# Mutations in a nanobody designed against CutA

The target was the putative divalent ion tolerance protein CutA from Nitrobacteraceae: MADDVCIVMTTVTTPEQAKALARAVVDARLAACAQTLPISSCYRWEGKVVEDGEQMILFKTRTDQFAVLEVLLLELHPYDTPEIIRLPVDGVGEKYRAWLMGEVG

The starting binder was a 124-residue nanobody: QVQLQESGGGLVQAGGSLRLSCTTSGFTGPIKELSWFRQAPGEEREFVGAIGVGLGLADYADSVKGRFTISRDNAKNTFYLQMNSLKTEDTAVYYCAKADNPKAVHRVEHIAYWGQGTQVTVSS

Predicted starting complex, target first:
């Protein structure tokens, strides 16, 4: 039972940006957890294929907090057009869910 | 019409200080990140530093860390480059710049908007 839990994904350029953004979101109680990992990105921009290293951030949060989280991310994010994607969760361990639900809101 | 305009350049002795300003106008949304670059005669433009508006996080080239500070005036779309302990190798034209790539990377090829530049000359 997990439709009240979601993952919100975004990307930034540097580990420092990832740390600062993750800290801001968790401090605001808009996610219980923020996990970062280095990634390689390949995308089109202005007619060219661009390849960059980035940092992906996964926020574990409540589905009912997505709208507020998106507002904060749009405010703080260093990119003009940030990636903000909500991933539904169809299963989560009960102990983890209980903790998560208590740390958000 | 989007514009970036630098000011505050001039002649200064080594060891001195100078503050550059970058006034921004004509952008349809808030500026999320602003960068400074510099170009010495015969050289390519090089990254000096950048500041993200939302997080207030600044990043600097190794050559200027600890000597230069980027800040902004929230009441006016103006960004500052405070340059302390200036060296003769800091002599360059300084540009403020804004990327138009959806990812805010500090590379020349991602910059869409450049100011006209302001000359900083550091004499020994």
């Amino acid at each position: 039972m997990a439709d009240d839990v979601c993952i919100v994904m975004t990307t930034v350029t540097t580990p420092e940006q990832a740390k600062a953004l993750a800290r801001a979101v968790v401090d605001a109680r808009l996610a219980a957890c923020a996990q970062t990992l280095p990634i390689s990105s390949c995308y089109r921009w202005e007619g060219k294929v661009v390849e960059d290293g980035e940092q992906m951030i996964l926020f574990k949060t409540r589905t009912d907090q997505f709208a507020v989280l998106e507002v904060l991310l749009l405010e703080l994010h260093p990119y003009d057009t940030p990636e903000i994607i909500r991933l539904p969760v169809d299963g989560v361990g009960e102990k983890y869910r209980a903790w998560l639900m208590g740390e958000v809101g | 019409q989007v514009q970036l305009q630098e000011s505050g350049g001039g002649l200064v002795q080594a060891g001195g200080s100078l503050r550059l300003s970058c006034t921004t106008s004509g952008f349809t949304g808030p500026i999320k990140e602003l960068s400074w670059f510099r170009q010495a005669p015969g050289e390519e433009r090089e990254f000096v530093g950048a500041i993200g508006v939302g997080l207030g996080l600044a990043d600097y080239a190794d050559s200027v860390k600890g000597r230069f500070t980027i800040s902004r005036d929230n009441a006016k779309n103006t960004f500052y480059l405070q340059m302390n302990s200036l060296k003769t190798e800091d002599t360059a034209v300084y540009y403020c710049a804004k990327a138009d790539n959806p990812k805010a990377v500090h590379r020349v090829e991602h910059i869409a908007y450049w100011g006209q530049g302001t000359q900083v000359t550091v004499s020994s």

Numbering runs sequentially along each chain, not by an antibody scheme. All structures and binding effects here were computed, and none was tested experimentally.

The site on CutA combined a helical patch (Q17, A20, L21, L74 to L76), loops (T13, T14, H77 to T81) and strands bearing aromatic Y43 and W45 and acidic D52 and E54. Initially, the nanobody's CDR2 covered the helices, CDR1 met the end of a helix and the following loop, and CDR3 spanned that loop and the strands. Each candidate was built from and compared with the parent sequence, the best design up to that point.

## G54M

When G54M was applied to the binder, predicted binding fell sharply. This CDR2 glycine had only grazed target E75 and L76, and with methionine the nanobody could not be placed reliably. Such sparse contacts did not explain the loss, and the parent sequence was kept.

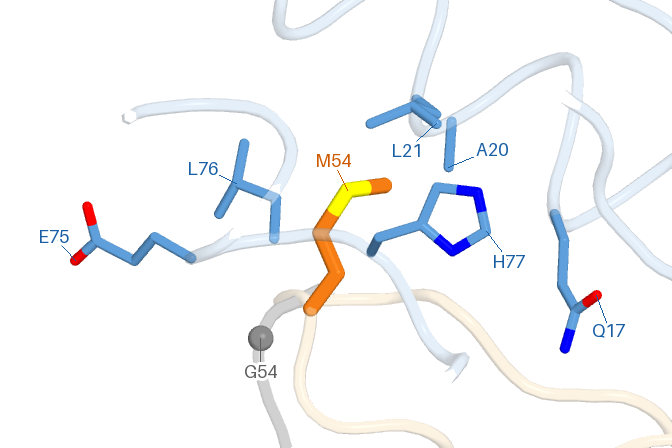
G54M near target E75 and L76, with the old residue in gray, the new side chain in orange and target residues in blue. Only one of the repeated predictions is pictured each time, with dashes for its possible hydrogen bonds; the description keeps to bonds found in a majority of the models.

## P102G

Swapping in P102G gave a much weaker predicted binder. The CDR3 proline had rested against target W45, whereas the glycine candidate had no convincing binding position. Exchanging the most constrained residue for the most flexible may have loosened this version of the loop. Proline stayed.

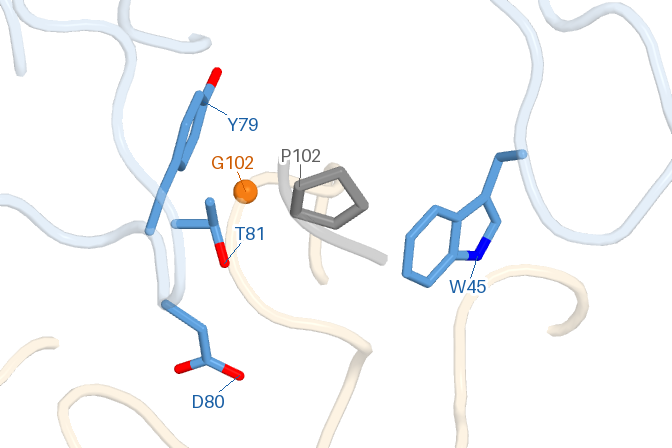
P102G laid onto the earlier design's pose, beside target W45, Y79, D80 and T81.

## N101G

N101G made for a likely better binder than the parent sequence, by prediction. In CDR3, asparagine had hydrogen-bonded to target Y43 and leaned on W45. Glycine instead formed backbone-to-backbone hydrogen bonds with target D80 and T81, suggesting that removing the side chain let the main chains pair.

Elsewhere, binder K32 gained a hydrogen bond to the target Y79 backbone, and binder E33 reached target Q17 and P78, while binder K103 lost its packing against target E54 and Y79. N101G was carried forward.

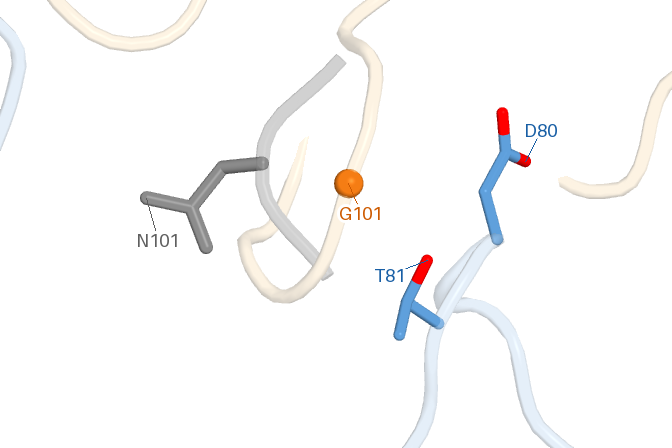
N101G beside target D80 and T81, with the old binder laid onto the new pose.

## K32P

With K32P applied, computed binding went down. The CDR1 lysine had donated hydrogen bonds to the backbone of target L74, H77 and Y79. Proline lay against target P78, Y79 and D80 but had no donor to offer. Carbonyls exposed at the end of a helix suit a positive amine, and packing apparently could not replace that interaction. Lysine was retained.

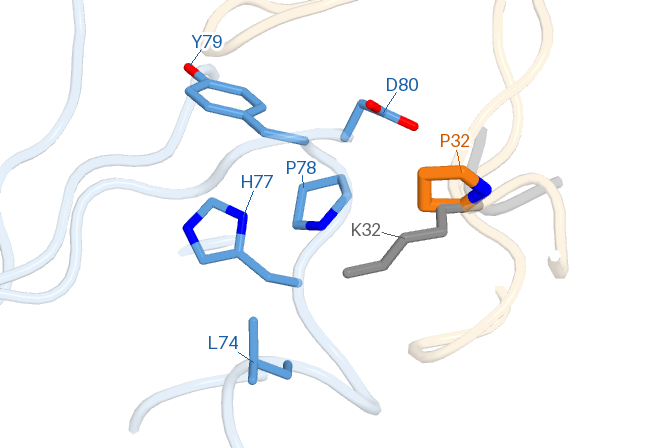
K32P among target L74, H77, P78, Y79 and D80.

## G52A + L57V

With G52A + L57V swapped in, the nanobody ended up a far stronger predicted binder. In CDR2, G52 had made no steady contact, while alanine lightly touched target Q17 and P78. Binder L57 had contacted target Q17 and A20, and valine kept only Q17. Binder K32 also settled against target P78.

These were modest changes for so large a gain. Alanine and the beta-branched valine may have steadied CDR2, but neither was tested alone, so the credit belonged to the pair. Both entered the parent sequence.

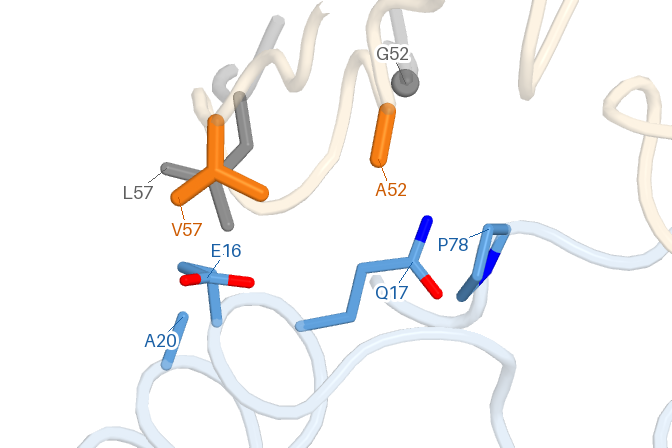
G52A + L57V with target E16, Q17, A20 and P78.

## L55N + P102N

L55N + P102N yielded what was expected to be a much poorer binder. In CDR2, L55 had nestled among target Q17, A20, L21 and L76, and asparagine merely brushed the nonpolar members of that group. In CDR3, P102 had contacted target W45 and T81, whereas asparagine only skimmed Y79 and T81.

A polar amide plausibly suited the hydrophobic helical patch badly, although the two effects could not be separated. Neither mutation was kept.

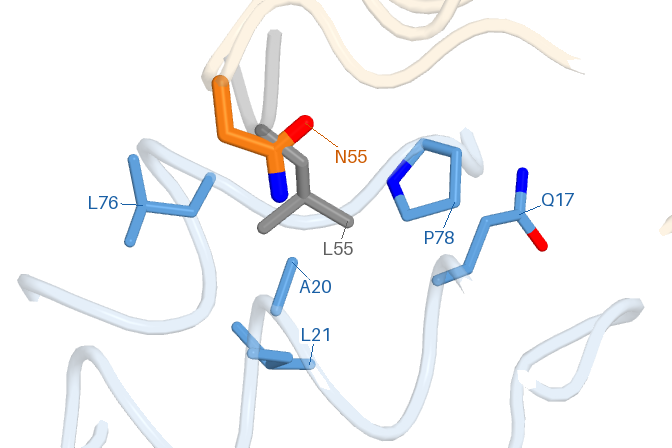
L55N facing target Q17, A20, L21, L76 and P78.

## A58T

When A58T was applied, predicted binding stayed flat. Neither residue at this CDR2 position made steady contact with CutA, which probably explained the tolerance. Neighboring binder V57 shifted from target Q17 to E16, and the parent sequence remained unchanged.

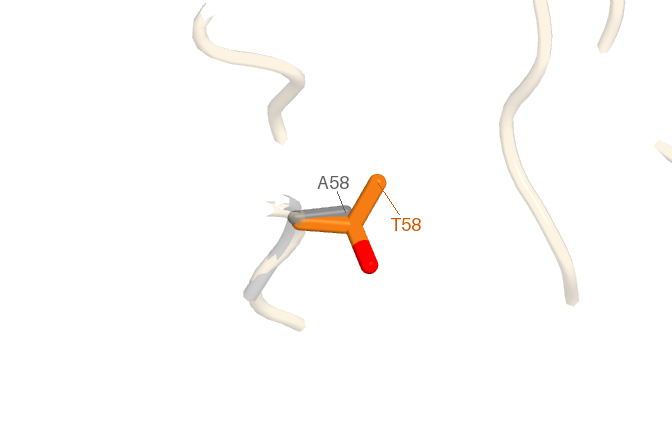
A58T, with no target residue close enough to be drawn.

## G101E

Swapping in G101E left a far weaker binder in the model. Glutamate touched and hydrogen-bonded to target T81, but glycine's backbone pairing with D80 and T81 disappeared. Both asparagine and glutamate had now fared worse than glycine, suggesting that a side chain here hindered close approach. A negative charge near target D80 may have added to the cost. Glycine stayed.

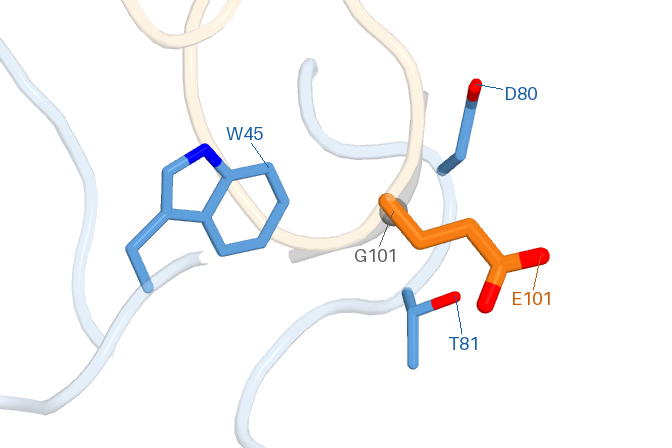
G101E beside target W45, D80 and T81.

## L55H + K98E

L55H + K98E produced a binder predicted to be far poorer than the parent sequence. Binder L55 had covered the helical patch, and K98 in CDR3 had formed a salt bridge with target D80. The candidate gave no trustworthy complex from which to read new contacts. Charge reversal opposite D80 and a polar ring on a hydrophobic surface were both plausible causes, and the pair was dropped.

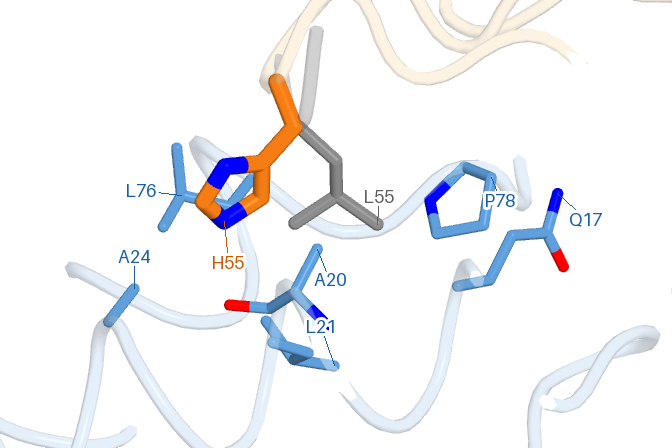
L55H with target Q17, A20, L21, A24, L76 and P78.

## H106T

Once H106T was applied, modeled binding declined. The CDR3 histidine had lain against target T13, which threonine scarcely reached. The shorter side chain probably could not span the gap as the ring had, so histidine was retained.

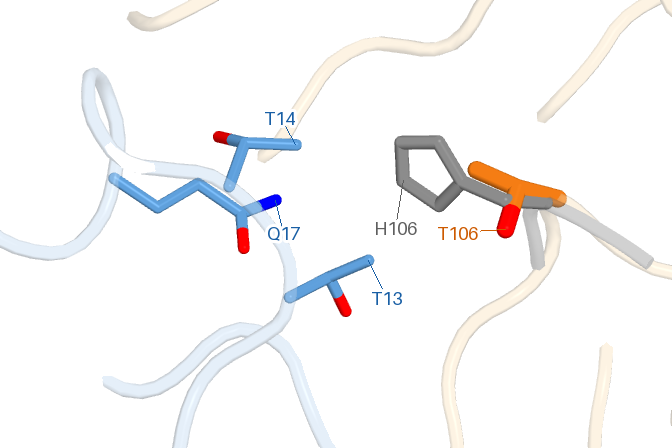
H106T near target T13, T14 and Q17.

## E33H

Exchanging E33 for histidine gave a weaker predicted binder. Both residues at this CDR1 position contacted target P78, but only glutamate hydrogen-bonded to target Q17. Binder K32 also traded its hydrogen bond to the target Y79 backbone for one to the E75 backbone, and binder V57 slid from target Q17 to E16. A carboxylate is a good acceptor for a glutamine amide, and that link may have aligned the surrounding contacts. Glutamate stayed.

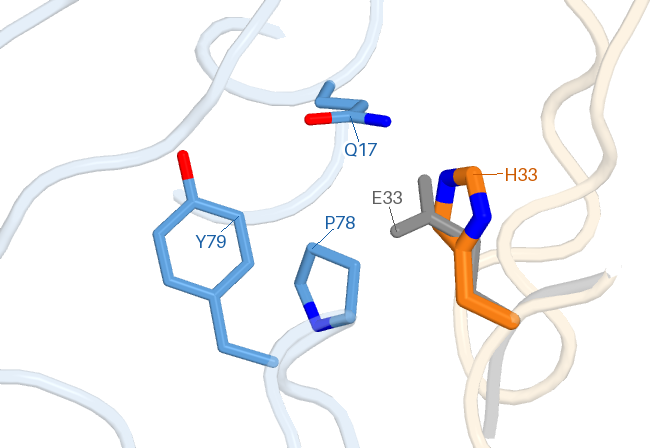
E33H beside target Q17, P78 and Y79.

## A104R

A104R made for a likely poorer binder, according to the prediction. The CDR3 alanine had sat against target T13 and Y79. Arginine kept those contacts, added salt bridges to target D52 and E54, and hydrogen-bonded to the target G53 backbone. However, binder P102 lost contact with target W45.

Accommodating arginine may have displaced the loop, and salt bridges often repay little of the cost of stripping water from their charges. The mutation was not kept.

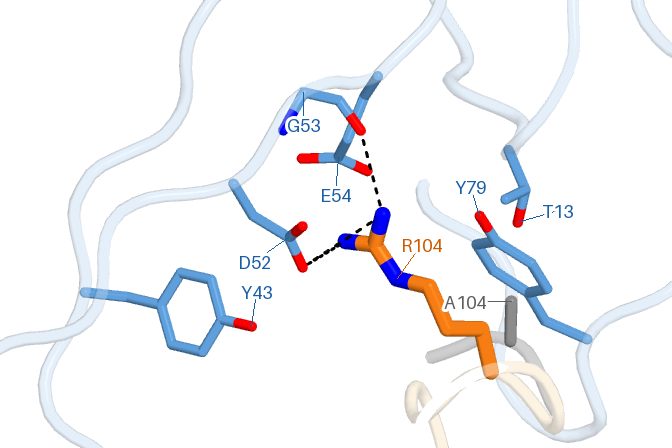
A104R among target T13, Y43, D52, G53, E54 and Y79.

## A104G

When A104G was applied, predicted binding went up. Glycine retained only faint contact with target T13 and Y79, where alanine had packed, but binder H106 gained contact with target T14. The order of glycine, alanine, then arginine suggested that room or backbone freedom mattered more here than direct contacts. A104G joined the parent sequence.

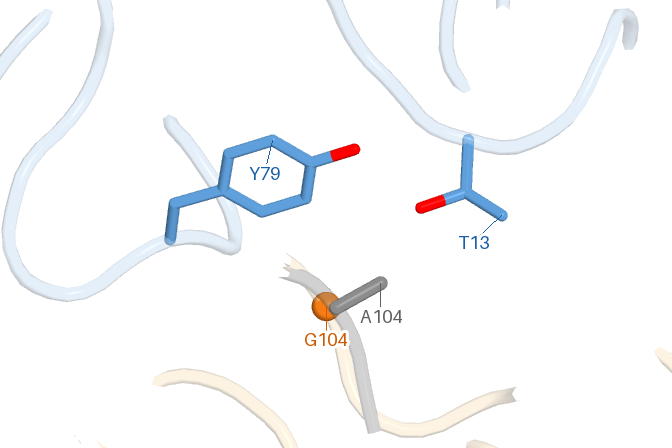
A104G beside target T13 and Y79.

## G54Y

With G54Y swapped in, the nanobody was expected to bind much like the parent sequence. Tyrosine rested on target L76, where glycine had only grazed E75 and L76. This tolerance of a large ring argued against bulk alone as the explanation for G54M, although that candidate had a different parent sequence. Glycine was kept.

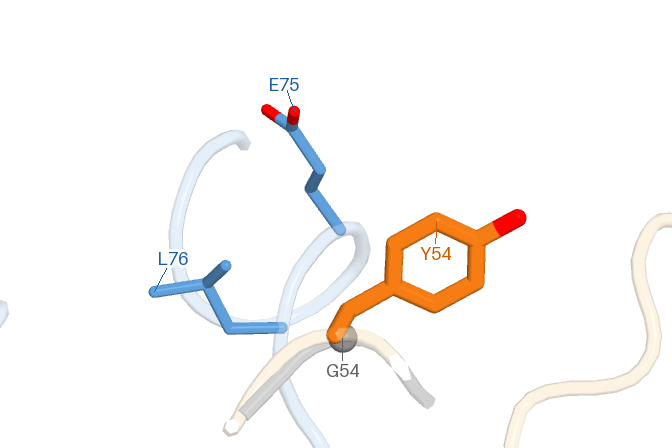
G54Y next to target E75 and L76.

## L55I

L55I left the binder likely on par with the parent sequence in predicted strength. Isoleucine preserved leucine's contacts with target Q17, A20, L21 and L76. It lost target P78, as did binder K32, while binder A52 packed there instead. The patch seemed to accept either aliphatic shape, and leucine remained.

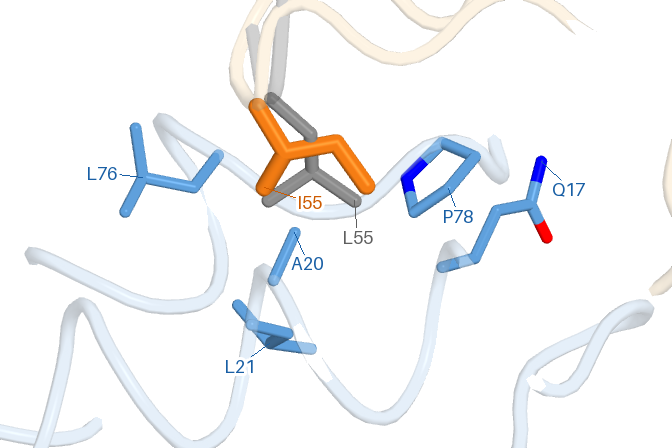
L55I facing target Q17, A20, L21, L76 and P78.

## P102S + K103R

With P102S + K103R applied, computed binding held level. Serine kept proline's contact with target T81 but lost W45. Arginine preserved lysine's packing against target Y43 and W45 and its salt bridge to E54, adding a hydrogen bond to Y43.

Proline was thus replaceable in this setting, though a gain from one mutation could have masked a loss from the other. The pair was not carried forward.

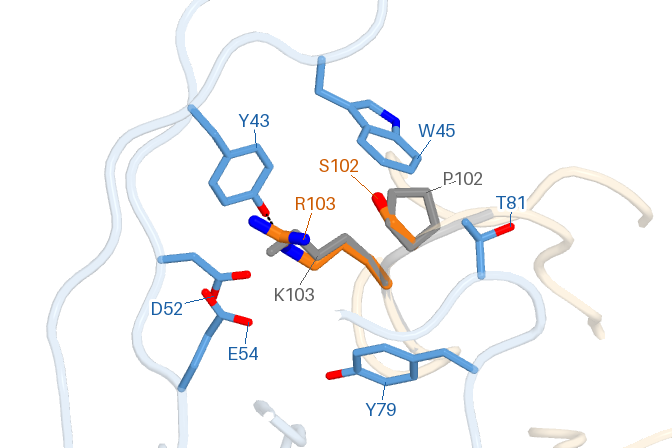
P102S + K103R with target Y43, W45, D52, E54, Y79 and T81.

## G54R

Swapping in G54R gave predicted binding about equal to that of the parent sequence. Arginine turned glycine's glancing contacts with target E75 and L76 into packing and formed a salt bridge with E75. The cost of immobilizing and desolvating a long side chain may have offset those additions. Glycine stayed.

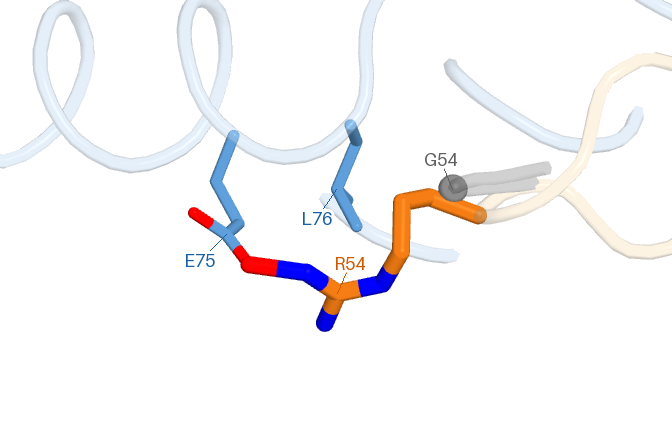
G54R next to target E75 and L76.

## The best design and what the predictions favored

The best design carried G52A + L57V + N101G + A104G and ranked far above the start in predicted binding, with a confidently modeled interface: QVQLQESGGGLVQAGGSLRLSCTTSGFTGPIKELSWFRQAPGEEREFVGAIAVGLGVADYADSVKGRFTISRDNAKNTFYLQMNSLKTEDTAVYYCAKADGPKGVHRVEHIAYWGQGTQVTVSS

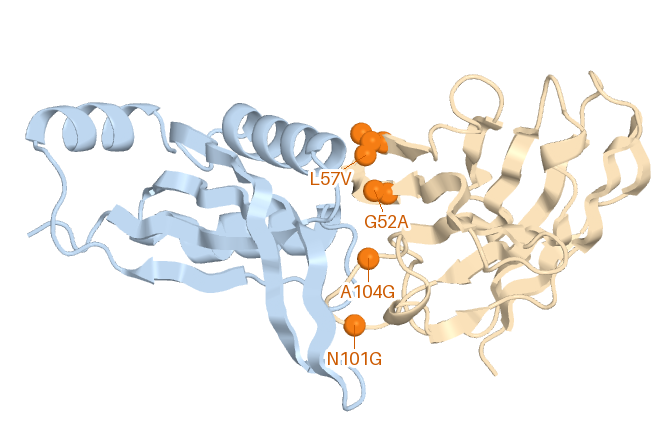
The final complex, with CutA in pale blue, the nanobody in pale orange and the side chains that differ from the start as orange spheres.

At CutA's helices, the predictions favored leucine or isoleucine at binder position 55, against target A20, L21 and L76, with A52 and V57 together nearby. In CDR1, they favored lysine at 32 to donate hydrogen bonds to the target backbone, and glutamate at 33 as an acceptor for target Q17.

In CDR3, they favored glycine at 101 for backbone pairing with target D80 and T81, glycine at 104, and histidine at 106 against target T13 and T14. Positive side chains at binder 98 and 103 met target D80 and E54, respectively. Binder R107 paired with target D52, and binder E109 and H110 engaged the target's Y43 and W45 region, though these positions were never varied.

The predictions disfavored proline at binder 32, histidine at 33, asparagine or glutamate at 101, arginine at 104 and threonine at 106. G54M and P102G both fared badly in the starting sequence, as did the later pairs that made position 55 polar. Added contacts at binder 54 and 104 brought no predicted benefit, and this target appeared to reward a close backbone fit more than extra side-chain reach.